A phenylalanine on an exposed β-strand sat at the centre of the site, with other aromatic rings around it and charged residues at the rim. It belonged to the target, a bacterial DUF4143 domain-containing protein, which was paired with a 64-residue minibinder. All structures and binding effects described here were computed, and none was measured.

Target sequence: MNPKKVYCVDNGVVFVTSPSFTRDEGRRLENMVFAELRRRYSEIFYYNENRKECDFIVVRNSVPQLAIQVCYALTAENRKREVDGLLDALSFFKMGHGLILTYNQHDKFSVGDKTIEALPVSEYFKD

Starting binder: MVLLSSNSGRALLAFKTEDGKVYIALLSKKEAKKLERILKENKIDKPEFKNVEEYEKFIKKLRQ

Co-folded model of the target and the binder:
């Protein structure tokens, strides 16, 4: 059962000019991650504070365990937003590690005392 | 203050002190609906607390 995503039809000009191919791929990837997380965890939350967003916060026994961004591809245009949102969630919950789940990109880097790992969804969930 | 919601209708209400300590309450669907009603009645987006004592007292009220 897929969560409902509300798309704002009121932004019709932006909607019409956006490539449906890229949006469909991003949405499908995000849905795949949520479906798999829901099979493994019962407490999954969306982080959205002061315009900083992180797709999934997984909590277990009242302790935040995972902070996850889903991003089909990290690009020069979206990298700052995706990383900043993840960092904001990590900072708030005092977490040291964050994940960016992608279609086919790998990366691992540090920002301060935080470590961020980007890897493909298929590799993360290959159990 | 952080107030997060899930697809299941549950919520997470977290309070961070000035020294950086974080208190987390996981709310059931019933408790989250009660919180939503309180926020709507008071016309606010999320609750604010002066200290952890106020936060804990509020959480207890939601769970009664």
């Amino acid at each position: 059962m897929n969560p409902k995503k509300v798309y704002c039809v009121d932004n019709g000009v932006v909607f019409v000019t956006s490539p449906s191919f890229t949006r469909d791929e991003g949405r499908r990837l995000e849905n795949m991650v949520f479906a798999e997380l829901r099979r493994r965890y019962s407490e999954i939350f969306y982080y959205n504070e002061n315009r900083k967003e992180c797709d999934f916060i997984v909590v277990r026994n009242s302790v935040p365990q995972l902070a996850i961004q889903v991003c089909y591809a990290l690009t020069a245009e979206n990298r700052k937003r995706e990383v900043d949102g993840l960092l904001d969630a990590l900072s708030f919950f005092k977490m040291g590690h964050g994940l960016i789940l992608t279609y086919n990109q790998h990366d691992k880097f540090s920002v301060g005392d935080k470590t961020i790992e980007a890897l493909p969804v298929s590799e993360y969930f290959k159990d | 203050m952080v107030l997060l919601s899930s697809n299941s209708g549950r919520a997470l209400l977290a309070f961070k002190t000035e020294d950086g300590k974080v208190y987390i309450a996981l709310l059931s669907k019933k408790e989250a609906k009660k919180l939503e009603r309180i926020l709507k009645e008071n016309k606010i987006d999320k609750p604010e607390f002066k200290n952890v004592e106020e936060y804990e007292k509020f959480i207890k009220k939601l769970r009664q």

In the starting model, the binder's first strand ran alongside the target's, with a backbone hydrogen bond between binder Ser5 and target Tyr46. Hydrophobic side chains from the binder's three strands covered the central ring, target Phe45, and the helical pair Phe92 and Phe93. This design was the initial baseline, meaning the best design so far, from which each mutant was made.

The first mutant was S5A/N7S/A14V. It was predicted to hurt binding. In the baseline, binder Ser5 paired with target Tyr46, while binder Asn7 and Ala14 rested against target Phe34 and Phe92, respectively. The mutant could not be placed reliably on the target. Alanine can make the same backbone bond as serine, so a shorter residue 7 or a bulkier residue 14 seemed the likelier cause.

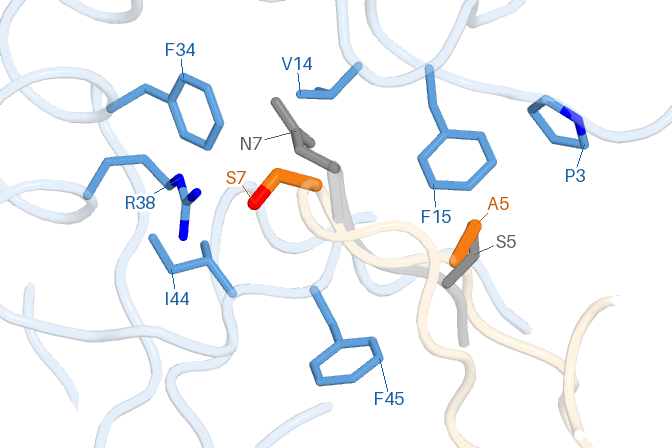
N7S and S5A, with old side chains in gray, new ones in orange, and target residues including Phe34, Ile44 and Phe45 in blue. Throughout, dashed lines are the polar contacts of just the one model drawn; only those that persist from model to model count as bonds in the text.

Relative to the baseline, L4Y/R10G/L12F was expected to bind far worse. Both binder leucines had lain against target Phe45 and Phe93, and binder Arg10 had formed a salt bridge with target Glu43. No dependable binding mode emerged. Glycine could not supply that charge pair, and two larger rings may have crowded a surface that leucine already fitted.

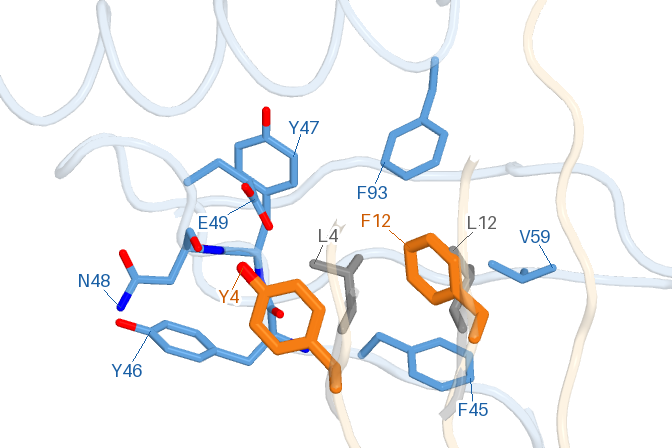
L4Y and L12F laid onto the earlier pose, near target Phe45, Tyr47 and Phe93.

The computed binding call for V2A/N7L/L12D was a large loss. Binder Val2 had touched target Glu49 and Phe92, and binder Asn7 had met target Phe34, but the mutant's placement was too uncertain to read new contacts. L12D was the chief suspect, though not isolated, because burying a carboxylate against target Phe45 and Phe93 would strip away its water without offering a partner.

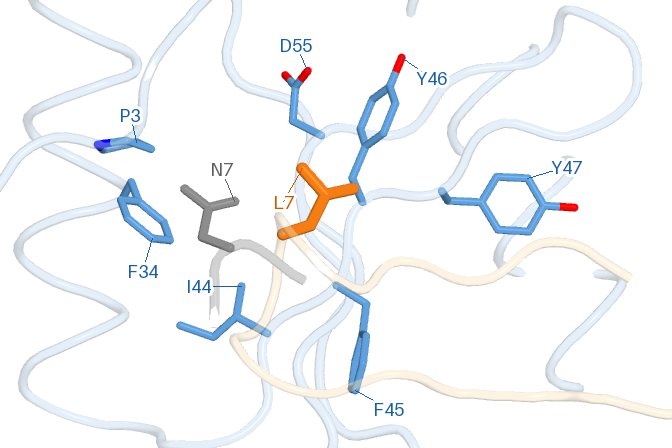
N7L superimposed on the earlier pose, with target Phe34, Ile44 and Tyr46.

N7H strengthened predicted binding and was carried forward. This binder loop residue contacted target Phe34 both before and after the edit. With the partner unchanged, the gain plausibly came from the histidine ring offering a broader face to the phenyl ring than a small amide could.

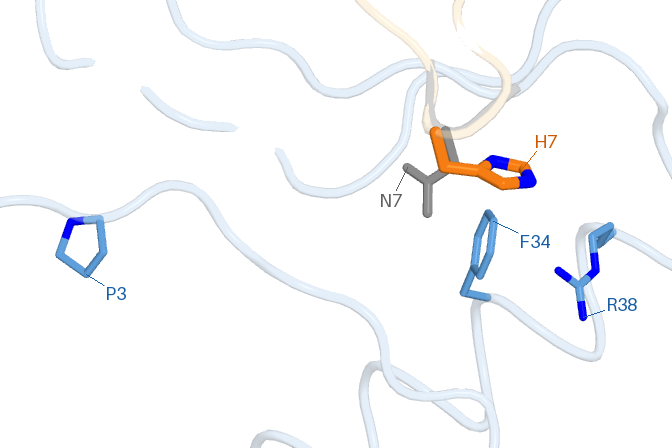
N7H beside target Pro3, Phe34 and Arg38.

Next came K16Y. It hurt modelled binding badly. Binder Lys16 had done two jobs, lying against target Phe92 and hydrogen bonding to the backbone of target Ser91 and Phe92. With tyrosine there, the binder had no trustworthy placement. A rigid ring probably could not mimic lysine's flexible hydrocarbon stem and hydrogen-donating tip.

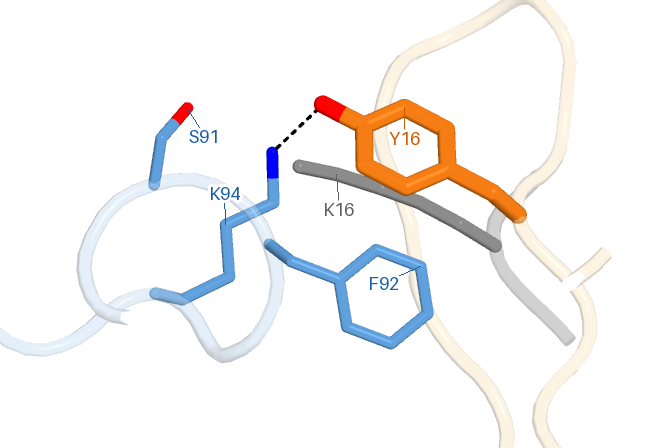
K16Y with target Ser91, Phe92 and Lys94.

Compared with the baseline, L12R/G20S/L26Q was predicted to bind much more weakly. Binder Leu12 and Leu26 had shared target Phe45, also reaching Phe93 and Val59 respectively, whereas binder Gly20 had only grazed target Lys94. The new complex was poorly defined. Putting charged and polar groups in place of two leucines likely spoiled the hydrophobic cover.

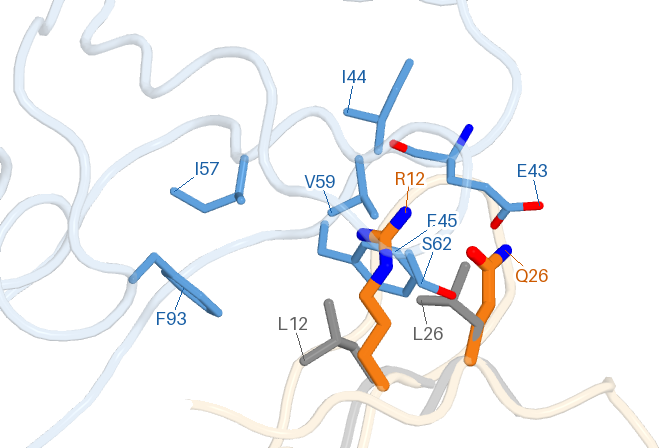
L12R and L26Q laid onto the earlier pose, around target Phe45, Val59 and Phe93.

For V2I/S6P/A14P, the predicted call was a loss. The binder shifted, its Pro6 meeting target Phe34 where serine had met Phe45, although its Pro14 stayed on Phe92. Binder Ile2 gave up target Tyr47, Glu49 and Phe92 to binder Met1. Binder Leu3 lost its backbone hydrogen bond to target Glu49, and binder Leu4 left target Phe45 and Tyr47. Proline lacks a backbone NH, so two of them within strands may have distorted the sheet.

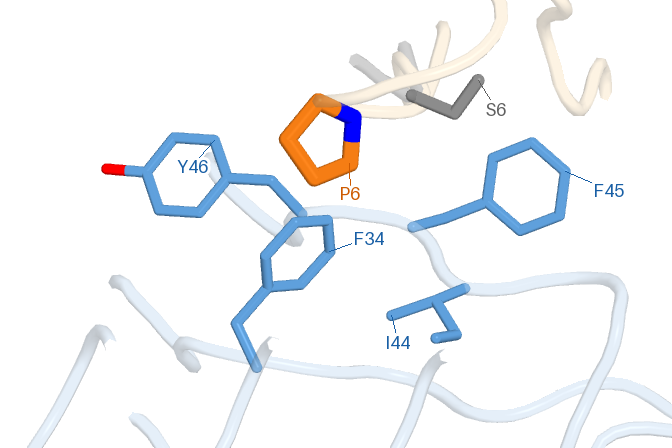
S6P near target Phe34, Ile44, Phe45 and Tyr46.

V2A/H7P/K43G greatly strengthened computed binding and became the baseline. Binder Ala2 kept target Glu49 and Phe92 but released Tyr47, while binder Pro7 added target Tyr46 to the Phe34 contact. Binder Leu4 now also reached target Tyr46 and Ile57, and binder Ser6 hydrogen bonded to the backbone of target Ile44. Binder position 43 had no lasting contact in either form. A smaller residue at one end and a stiffer loop at the other may have seated the first strand more closely, but no edit could be credited alone.

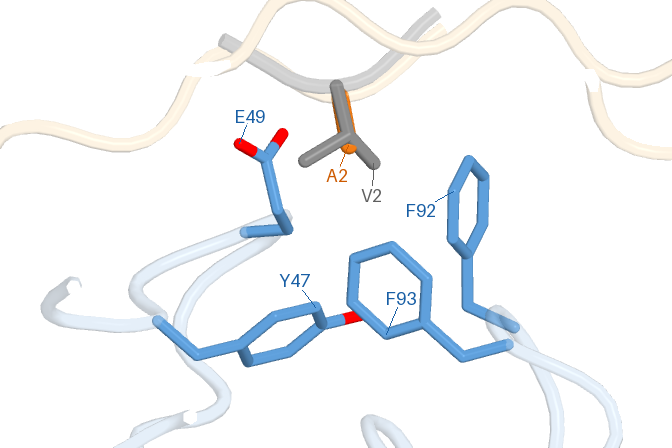
V2A with target Tyr47, Glu49, Phe92 and Phe93.

M1H/A2H/V22W followed. It was predicted to hurt binding severely. Binder Met1 had brushed target Glu49 and Phe92, binder Ala2 had nestled against the same pair, and binder Val22 had leaned on target Lys94. The mutant gave no credible arrangement, perhaps because three new rings were too bulky for this end of the interface.

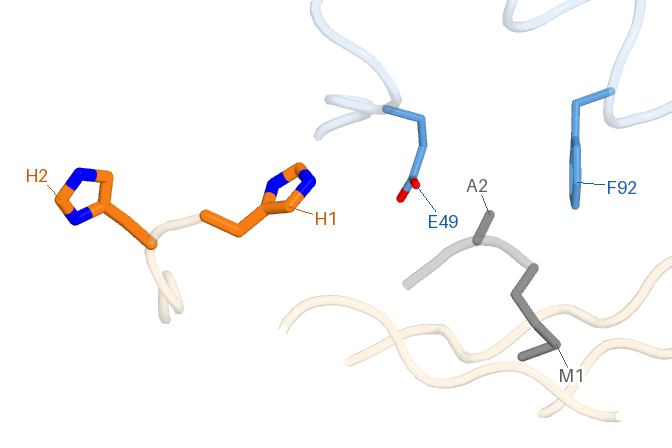
A2H and M1H superimposed on the earlier pose, beside target Glu49 and Phe92.

Against the baseline, A2I/S6E/P7H was expected to bind far worse. Binder Ile2 no longer held target Glu49 and Phe92, and binder Glu6 lost serine's contacts with target Ile44 and Phe45. Binder His7 kept target Phe34 but traded Tyr46 for Arg38. Binder Leu3 and Leu4 lost contacts too, suggesting that the larger side chains had loosened the whole strand.

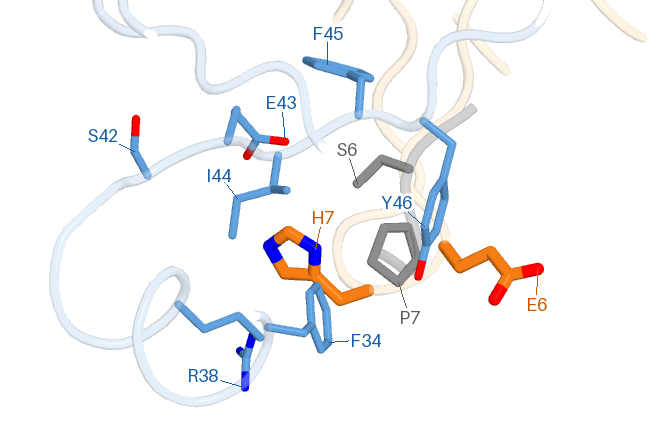
P7H and S6E near target Phe34, Arg38, Ile44 and Phe45.

The modelled binding call for F15Y/T17D/K21E was a gain, and all three edits entered the baseline. Binder Glu21 formed a salt bridge with target Lys94, where the old lysine had found no stable partner. Binder positions 15 and 17 made no persistent target contact before or after. Swapping a like charge for an opposite one was the simplest explanation, although K21E was not tested alone.

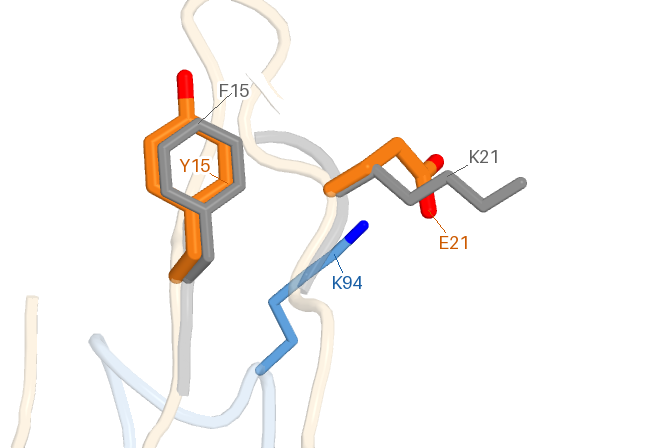
K21E and F15Y with target Lys94.

L4K/P7N/V22I sharply weakened predicted binding. Binder Leu4 had been surrounded by target Phe45, Tyr46, Tyr47, Ile57 and Phe93, but lysine only skimmed Phe45 and Tyr46. Binder Asn7 kept only target Phe34, and binder Ile22 exchanged target Phe92 for Phe93 while retaining Lys94. Binder Met1 took over the contacts of its neighbour Ala2. A charge unsuited to the hydrophobic pocket may have displaced the strand.

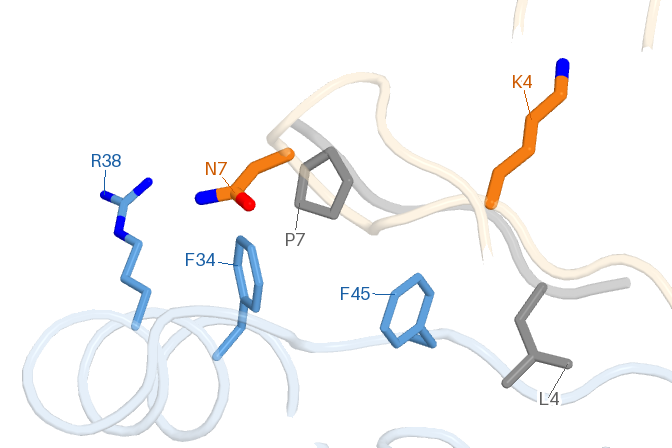
L4K and P7N, with the old binder laid onto the new pose, near target Phe34, Arg38 and Phe45.

Then came L4I/V22M/K46R. It did heavy damage to computed binding. Binder Leu4 had filled its pocket, binder Val22 had touched target Phe92 and Lys94, and binder Lys46 had paired with target Glu49. Although every edit preserved chemical class, the mutant could not be positioned with confidence. Shape may have mattered, since isoleucine branches closer to the backbone than leucine, but the contacts did not settle the cause.

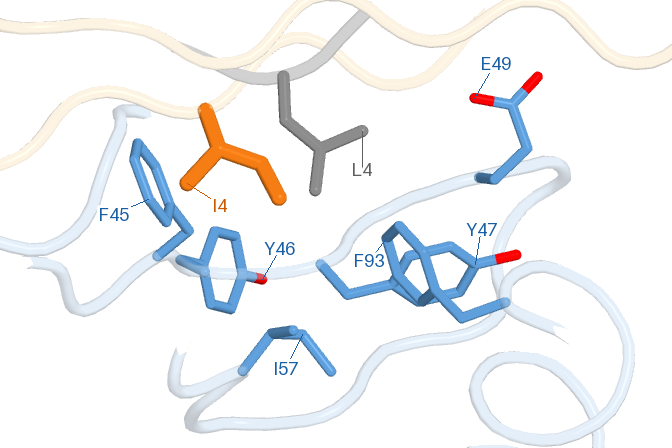
L4I among target Phe45, Tyr46, Tyr47, Ile57 and Phe93.

Relative to the baseline, A2R/L3I/I24F was predicted to bind far worse. Binder Arg2 kept alanine's partners and added a hydrogen bond to target Tyr47 and salt bridges to Glu49 and Asp88. Binder Phe24 still met target Pro64 and Phe93, but binder Ile3 lost the backbone hydrogen bond to target Glu49. That loss may have contributed, though the contacts did not explain so large a drop.

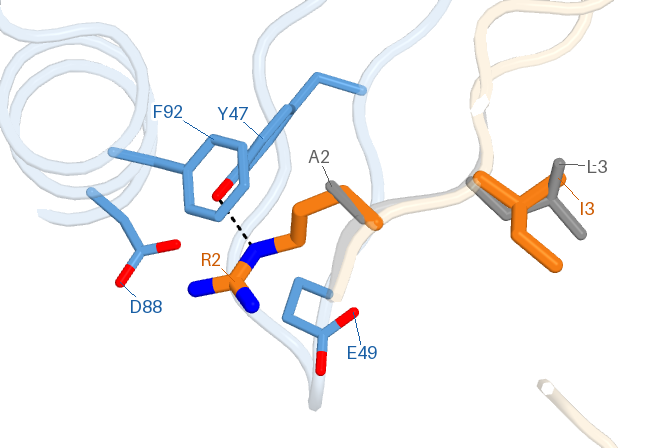
A2R and L3I with target Tyr47, Glu49, Asp88 and Phe92.

The computed call for A2Q/R10Y/I24V was a large loss. Binder Ala2 had fitted against target Glu49 and Phe92, binder Arg10 had paired with target Glu43, and binder Ile24 had covered target Pro64 and Phe93. The mutant's orientation remained unresolved. Added bulk, a missing charge and a shortened hydrophobic side chain could each have played a part.

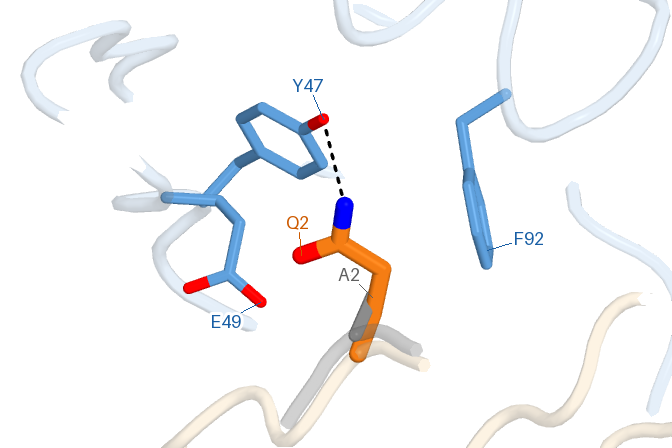
A2Q beside target Tyr47, Glu49 and Phe92.

L3F/P7N/K61E greatly weakened modelled binding. Binder Phe3 lay against target Tyr47, Glu49 and Phe93 in place of leucine's backbone bond to Glu49. Binder Ala2 lost its contacts, and binder Leu4 left target Phe45. Binder position 7 moved from target Phe34 and Tyr46 to Ile44 and Phe45, while binder position 61, in a helix, stayed out of the interface. The pattern suggested that the first strand had slipped out of register.

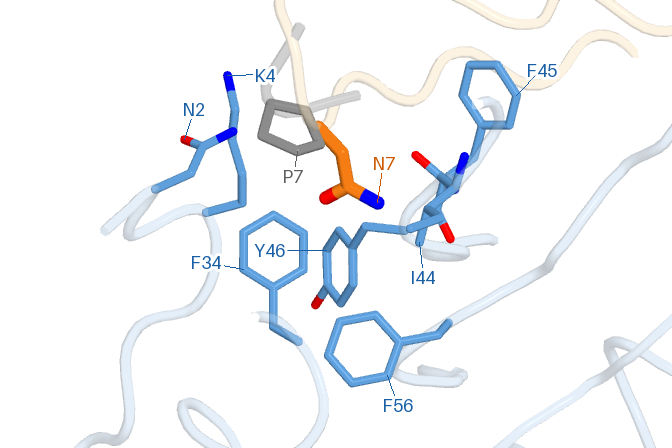
P7N near target Phe34, Ile44, Phe45 and Tyr46.

The best design overall was the baseline established by F15Y/T17D/K21E. It differed from the start by V2A/N7P/F15Y/T17D/K21E/K43G, was predicted to bind far better, and had a confidently modelled interface.

Final binder: MALLSSPSGRALLAYKDEDGEVYIALLSKKEAKKLERILKENGIDKPEFKNVEEYEKFIKKLRQ

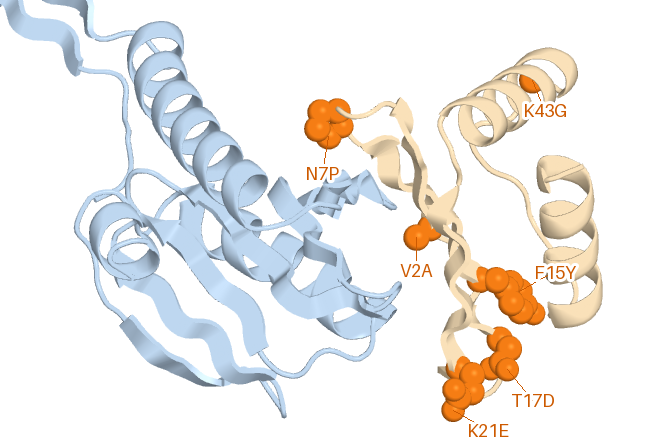
The final complex, with the target in pale blue, the binder in pale orange, and side chains that differ from the start as orange spheres.

The predictions favored a binder that paired a strand with the target's, through backbone hydrogen bonds from binder Ser5 to target Tyr46 and from binder Leu3 to target Glu49. They favored aliphatic side chains over the aromatic patch, with binder Leu4 among target Phe45, Tyr46, Tyr47, Ile57 and Phe93, supported by binder Leu12, Ala14, Val22, Ile24 and Leu26. Small residues suited binder positions 2 and 6, and a ring suited position 7 against target Phe34, with proline in the best design.

At the rim, the preferred design kept binder Lys16 on the backbone of target Ser91 and Phe92, and matched binder Arg10, Glu21 and Lys46 to target Glu43, Lys94 and Glu49, respectively. The predictions disfavored tyrosine at binder position 16. On the less direct evidence of combined edits, they also disfavored charges or larger rings in the hydrophobic centre, bulk at position 2, prolines within the strands, and removal of the arginine at position 10.